# Designing a minibinder for molybdopterin-guanine dinucleotide biosynthesis protein B

A tryptophan sits one helical turn from a phenylalanine near the C-terminus of the target, molybdopterin-guanine dinucleotide biosynthesis protein B from Pseudomonadota. Loops and short strands complete the site.

Target sequence: MTCPVPILGFCAYGSGIGKTTLLVSLIPVLTRRRLRISVIKHAHHSFDIDHPGKDSYRLRESGAVQMLLGSRHRWALMTELSRIPNNPPEPGLDELLPHIDTSLIDLVIVEGFKHAAIPKIEVFRPSLNKPLLANEDSHIIAIASDGAVASQLPVLNLNDAEEIAAFILAWMQAQSATAKQCSAL

Starting binder, 69 residues: MTTKEQLRENQIEGLKSSIKKLKKRKSERSKRVAKIFEKRLKAAERGELNANPYFTPENVRLILEEIRE

In silico complex, binder last:
């Protein structure tokens, strides 16, 4: 998997541990430091971007394989995988990443795909008594925790988005591919 | 303890454990990583919770190299 900008995952042992909550707090901090962010999220269930009754929903439900919707504020493309011949398998990160226009952004954040072979920060809450993924996954580079963790990795305060953002910026600068983008901050 | 004080104590406890593991490795890189964490530990004991001064790009690179070994 090749990407001209850094890719950083956020993983946890399971759902409900706090990945989305952390990212909602973290992204504004990164944006204030002038990073342009794209997010890839692993959705485990069916989803719609549009609401029932809207024109786009009606056109798409009428059998369209793709629905492209554009306005002055945004555009979106929805591809109905169940309507493609041979019913292709659920897309992985490798299939999703090419849809990100890396010319628009400085960093790709990935929520989920916990087994992907990309650099990742593990969100961890010791009180939940779940295994630490970092013990078995060498792609995890730091742990964002709300309690004590014994690890050789940096352990960051889960409730301190500024600390986590600073680690991410330092990590981006440590990679030769990102040095000139980090200098604009 | 307050929530802030509990977080500091948790960080100190975790840092001590990490330093102990690194010192058992006895390589030059493991010693350098342990020194980074020791400086962070002393700062946490003084009440400084911000990790930014200790996770410079150079230090992060060194830590990541240690993980790969």
């Amino acid at each position: 998997m090749t990407c001209p900008v850094p890719i950083l995952g956020f993983c946890a042992y399971g759902s409900g541990i706090g990945k989305t909550t952390l990212l909602v707090s973290l992204i504004p901090v990164l944006t204030r430091r002038r990073l342009r962010i794209s997010v890839i999220k692993h959705a485990h269930h069916s989803f719609d971007i549009d609401h029932p009754g809207k024109d786009s929903y009606r056109l798409r439900e009428s059998g369209a394989v793709q629905m492209l919707l554009g306005s002055r504020h945004r555009w979106a493309l929805m591809t109905e995988l169940s309507r493609i011949p041979n019913n292709p398998p659920e897309p992985g990160l490798d299939e999703l990443l090419p849809h990100i226009d890396t010319s628009l952004i400085d960093l790709v954040i990935v929520e989920g795909f916990k087994h992907a072979a990309i650099p990742k920060i593990e969100v961890f809450r010791p009180s939940l008594n779940k295994p630490l993924l970092a013990n078995e996954d060498s792609h995890i580079i730091a742990i964002a925790s709300d309690g004590a963790v014994a690890s050789q990795l940096p352990v960051l305060n889960l409730n301190d988005a500024e600390e986590i953002a600073a680690f991410i910026l330092a990590w981006m600068q440590a990679q030769s591919a990102t040095a000139k983008q980090c200098s604009a901050l | 303890m307050t929530t802030k004080e509990q977080l500091r104590e948790n960080q100190i406890e975790g840092l001590k454990s990490s330093i102990k593991k690194l010192k058992k490795r006895k390589s030059e890189r493991s010693k350098r990583v342990a020194k980074i964490f020791e400086k962070r530990l002393k700062a946490a004991e003084r009440g400084e919770l911000n990790a930014n001064p200790y996770f410079t790009p150079e230090n992060v690179r060194l830590i990541l190299e240690e993980i790969r070994e």

Every structure here, and every gain or loss in binding, is computed rather than measured. Substitutions are always in the binder, and each step builds on the running best.

## Step 1: S18V and Y54F

S18V is in helix 1 and Y54F in a loop. The starting design has no reliable placement, so the old contacts are unknown. With these substitutions, it is predicted to be outperformed as a binder, and both carry forward. V18 rests against target S151 and Q152, while F54 makes no consistent contact. Valine's compact nonpolar surface may help seat the helix, though neither change is tested alone.

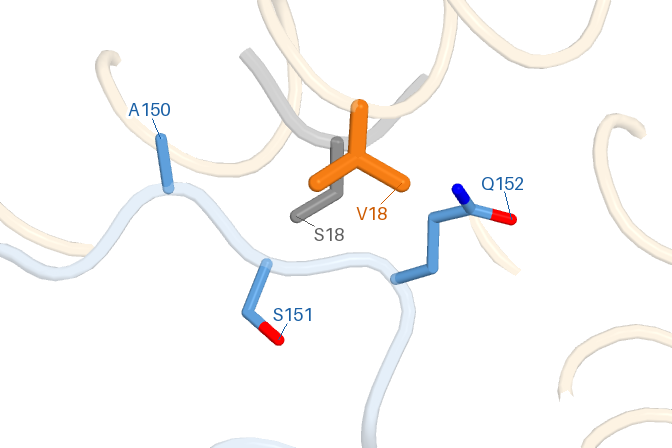
S18V beside target A150, S151 and Q152, with the old side chain gray, the new one orange and target residues blue. Dashes in these pictures mark polar contacts in a single prediction; the text counts only contacts that most of the models share.

## Step 2: N10D, N50D and E66F

N10 in helix 1 lies against target A148, loop residue N50 grazes target D160 and E163, and E66 in helix 3 has no regular partner. The substituted complex is predicted to be far looser than with the running best. No dependable pose emerges, perhaps partly because D50 brings negative charge toward acidic target residues.

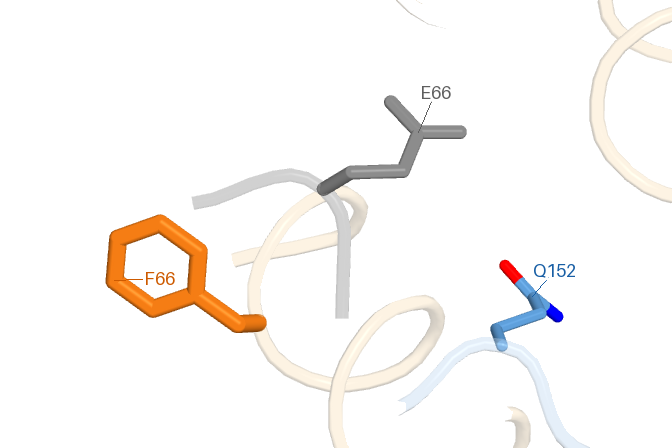
E66F overlaid on the earlier pose, with target Q152.

## Step 3: F37I, F55L and V60A

F37 in helix 2 brushes target Q152 and L153. Loop residue F55 covers target P154, L156 and F167, and V60 in helix 3 meets target F167 and W171. For this binder, the substitutions greatly hinder predicted binding. The variant cannot be placed reliably, plausibly because smaller side chains underfill the hydrophobic patch.

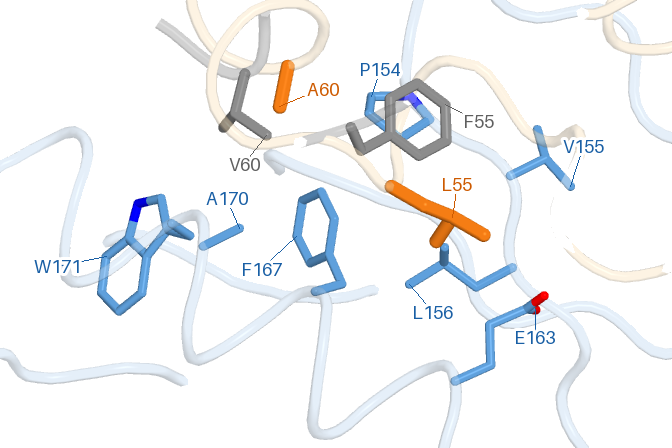
F55L and V60A overlaid on the earlier pose, with target P154, L156, F167 and W171.

## Step 4: L7K, N10T and V18L

Along helix 1, L7 grazes target N157, N10 meets target A148, and V18 meets target S151 and Q152. If these substitutions go ahead, the running best is expected to remain much the better binder. The variant has no settled pose, so contacts cannot identify the cause.

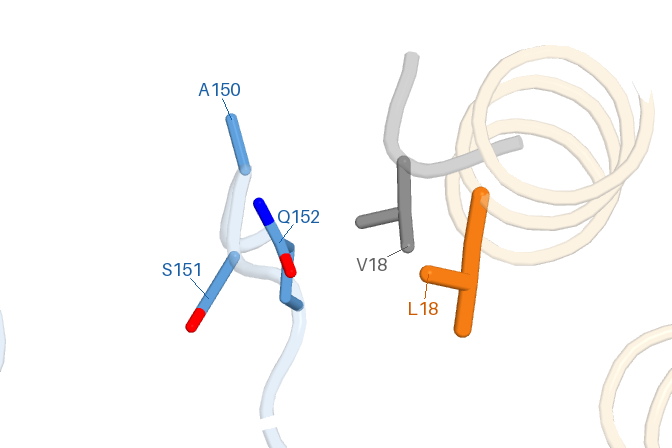
V18L beside target A150, S151 and Q152.

## Step 5: L7W and S17E

In helix 1, L7 and S17 only skim target N157 and A150, respectively. The complex bearing both substitutions is predicted to be far tighter, and this design becomes the running best.

W7 hydrogen-bonds to the backbone of target S145 and lies against D146, V155, L156 and N157, whereas E17 still only skims target A150. Binder K4 gains a salt bridge to target D160, and binder Q11 a hydrogen bond to the target's G147 backbone. Tryptophan, offering a broad ring and an NH donor, seems the likelier contributor, although it is not isolated.

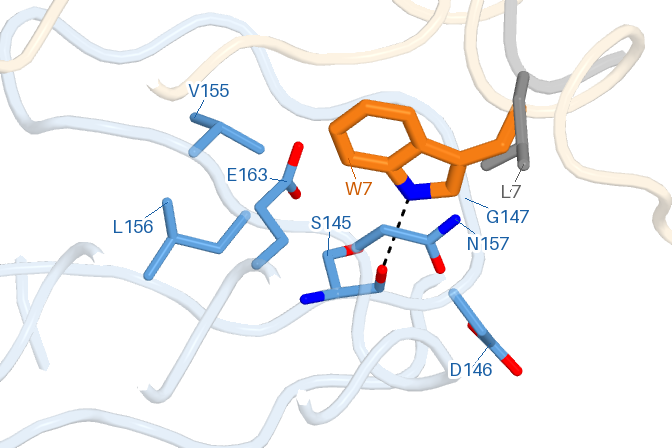
L7W among target S145, D146, V155, L156 and N157.

## Step 6: Q11Y, R25S and L64F

In helix 1, Q11 hydrogen-bonds to the target's G147 backbone and R25 to target Q152. L64 in helix 3 contacts target I141. These substitutions are computed to hinder binding severely. No reliable pose remains; lost hydrogen bonds or crowding near target I141 could be responsible.

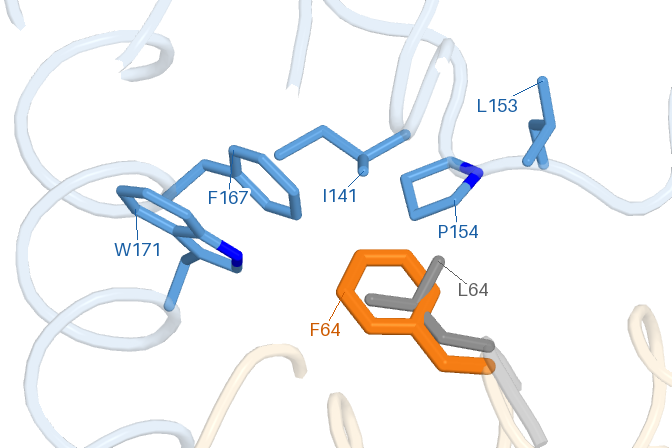
L64F with target I141, L153, P154, F167 and W171.

## Step 7: V18M and R68H

V18 sits against target S151 and Q152, while R68 in helix 3 has no lasting contact. Against this variant, the running best is predicted to be by far the better binder. M18 keeps only target Q152, and binder N52 loses its packing against target A166. New hydrogen bonds, from binder H68 and T2 to the backbones of target S138 and D146, apparently cannot compensate. Position 18 may suit compact valine better than methionine or leucine.

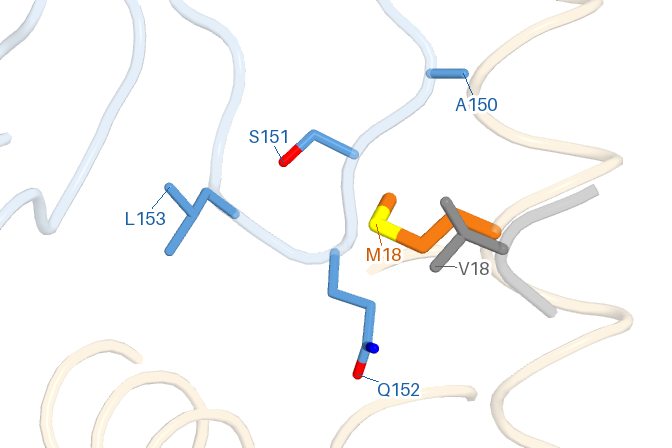
V18M beside target A150, S151, Q152 and L153.

## Step 8: R25L, N50Q and F55M

R25 hydrogen-bonds to target Q152, N50 brushes target E163, and F55 rests on target P154 and L156. The modelled complex is far looser with these substitutions, and its geometry is uncertain. Leucine's side chain cannot hydrogen-bond and methionine lacks a flat ring, so either loss may matter.

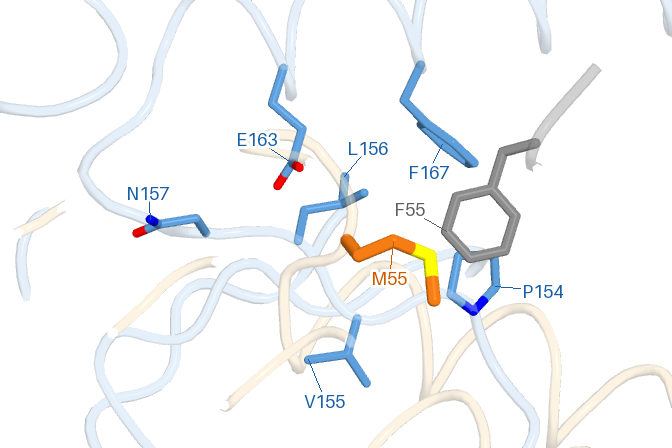
F55M overlaid on the earlier pose, with target P154, L156 and F167.

## Step 9: K4L and N52P

K4 in helix 1 pairs with target D160, and loop residue N52 lies against target E163 and A166. For this binder, the pair strongly hinders predicted binding. No convincing pose results. Leucine cannot form the salt bridge, and proline may distort the loop.

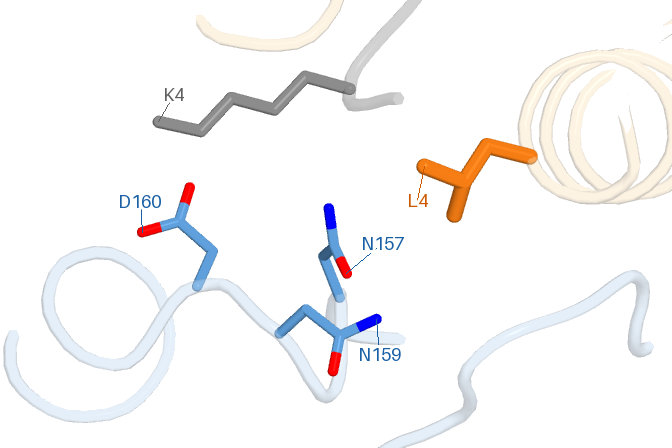
K4L overlaid on the earlier pose, with target N157, N159 and D160.

## Step 10: N52K, P53D and V60I

N52 contacts target E163 and A166, its loop neighbour P53 has no consistent partner, and V60 meets target F167 and W171. With these substitutions, the running best is predicted to be outperformed, so all three carry forward. I60 keeps both aromatic partners and adds target A170. K52 merely grazes target A166, and D53 finds no stable contact. Isoleucine's extra carbon may fill the patch better, though the loop changes could contribute.

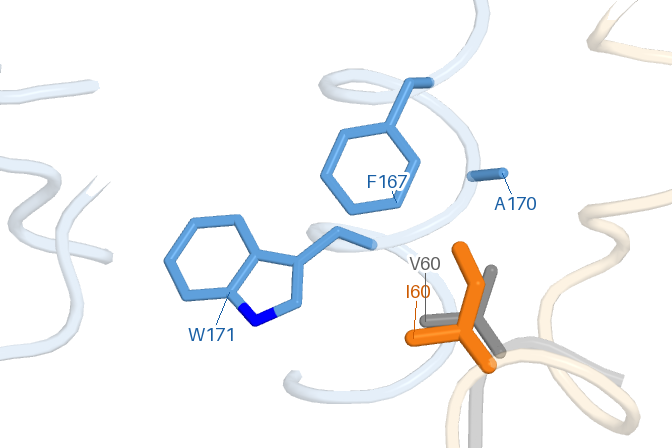
V60I beside target F167, A170 and W171.

## Step 11: G14M and R68N

G14 in helix 1 lightly touches target A150, and R68 has no steady partner. The substituted complex is predicted to be looser than with the running best. Yet M14 lies across target A148, V149 and A150, N68 brushes target S138, and binder L22 now meets target Q152. These added contacts do not explain the loss.

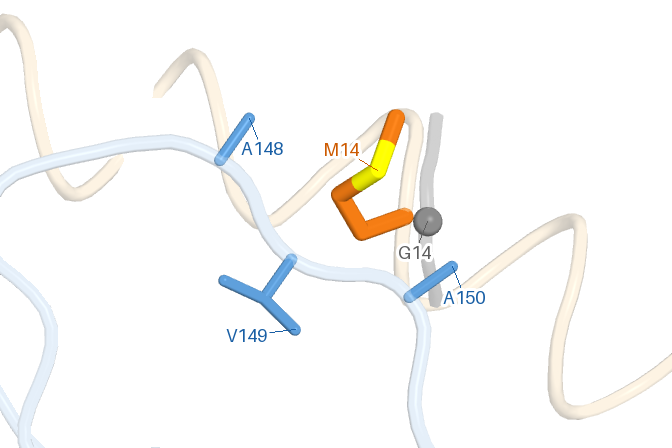
G14M beside target A148, V149 and A150.

## Step 12: F55L, P57R and I63P

F55 covers target P154, L156 and F167. In helix 3, P57 nestles against target A170, Q173 and A174, and I63 against target P154. The substitutions are expected to hinder binding greatly. No trustworthy pose remains. Proline may break the helix at 63, while the other changes probably disturb close nonpolar packing.

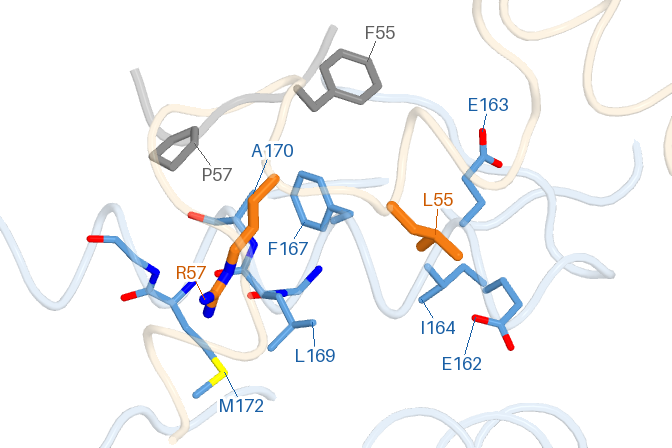
F55L and P57R overlaid on the earlier pose, with target E163, F167, A170 and Q173.

## Step 13: L22V, I60E and R61M

L22 in helix 1 skims target Q152, I60 sits on target F167, A170 and W171, and R61 brushes target A174, A177 and T178. If these substitutions go ahead, the running best is predicted to remain far superior. The variant lacks a clear placement, possibly because burying glutamate against aromatic rings is costly.

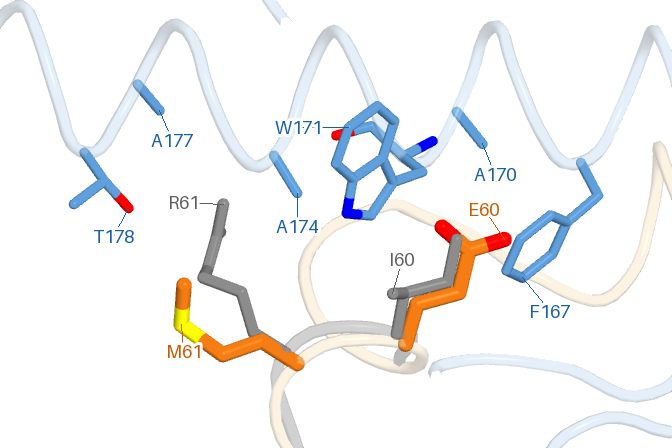
I60E and R61M overlaid on the earlier pose, with target F167, W171, A174 and T178.

## Step 14: N10W and P57F

N10 rests on target A148, and P57 on target A170, Q173 and A174. The complex bearing both aromatics is computed to be far looser. W10 spreads over target D146, G147 and A148, and F57 trades target A170 for A177. Binder E17 and F55 gain packing against target A150 and E163, respectively. However, binder K4 loses target D160 and binder W7 loses its hydrogen bond, suggesting that the bulk dislodges more valuable interactions.

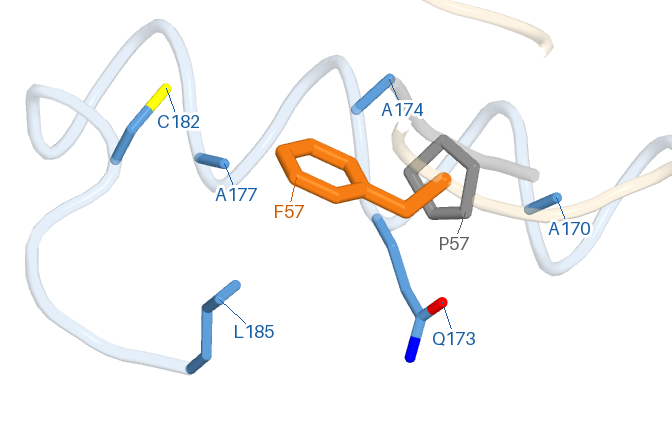
P57F beside target A170, Q173, A174 and A177.

## Step 15: W7T, G14Y and K21V

In helix 1, W7 bonds to the target's S145 backbone and contacts its D146 and V155 to N157. G14 and K21 graze target A150 and Q152, respectively. For this binder, the substitutions sharply hinder predicted binding.

The pose shifts. T7 retains only target N157, Y14 hydrogen-bonds to the backbone of target L153 and V155, and V21 meets target Q152. Binder K4 and Q11 lose their bonds to target D160 and G147. Removing the tryptophan while enlarging position 14 probably unseats helix 1.

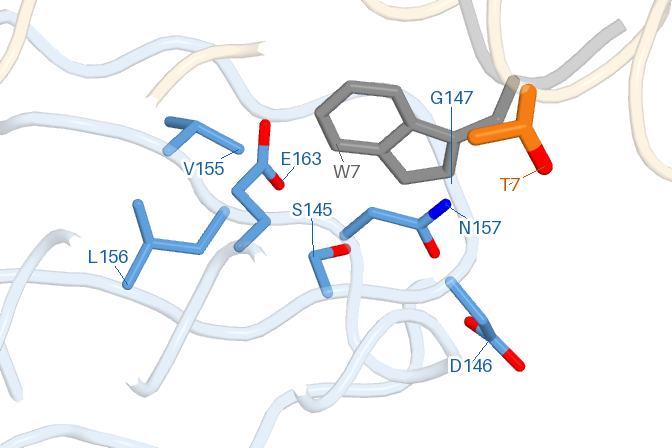
W7T among target S145, D146, V155, L156 and N157.

## The design with L7W, S17E, S18V, N52K, P53D, Y54F and V60I

The overall best comes from step 10 and is predicted to bind far better than the start, with a confidently modelled interface.

Final sequence: MTTKEQWRENQIEGLKEVIKKLKKRKSERSKRVAKIFEKRLKAAERGELNAKDFFTPENIRLILEEIRE

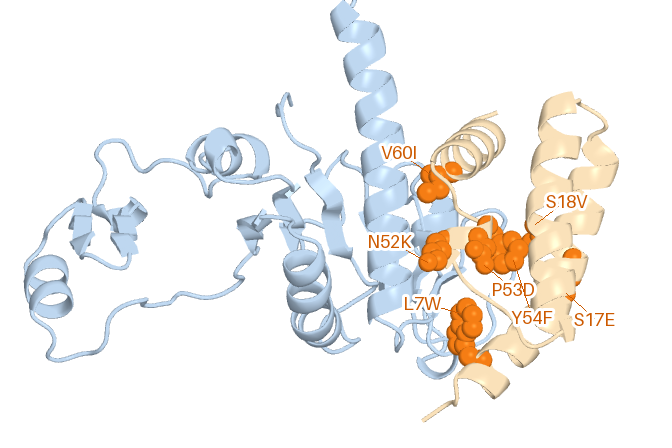
The final complex, with the target pale blue, the binder pale orange and side chains that differ from the start as orange spheres.

Along binder helix 1, the predictions favor a positive charge at 4 for target D160, tryptophan at 7 for target S145 and V155 to N157, and compact valine at 18 for target A150 to Q152. They also favor hydrogen-bond donors: Q11 reaches the backbone of target G147 and V149, and R25 reaches target Q152. Binder R40, never varied, bonds to the target's V155 backbone and E163.

Against the target's hydrophobic patch of I141, P154, L156, F167, A170 and W171, they favor aromatic F55, small P57 and aliphatic I60, I63 and L64 on the binder.

They disfavor shrinking or charging position 60, removing the rings at 7 and 55, and adding bulk at 10, 14, 18 or 57, even when it adds contacts. Because substitutions always come in groups, each preference remains an inference.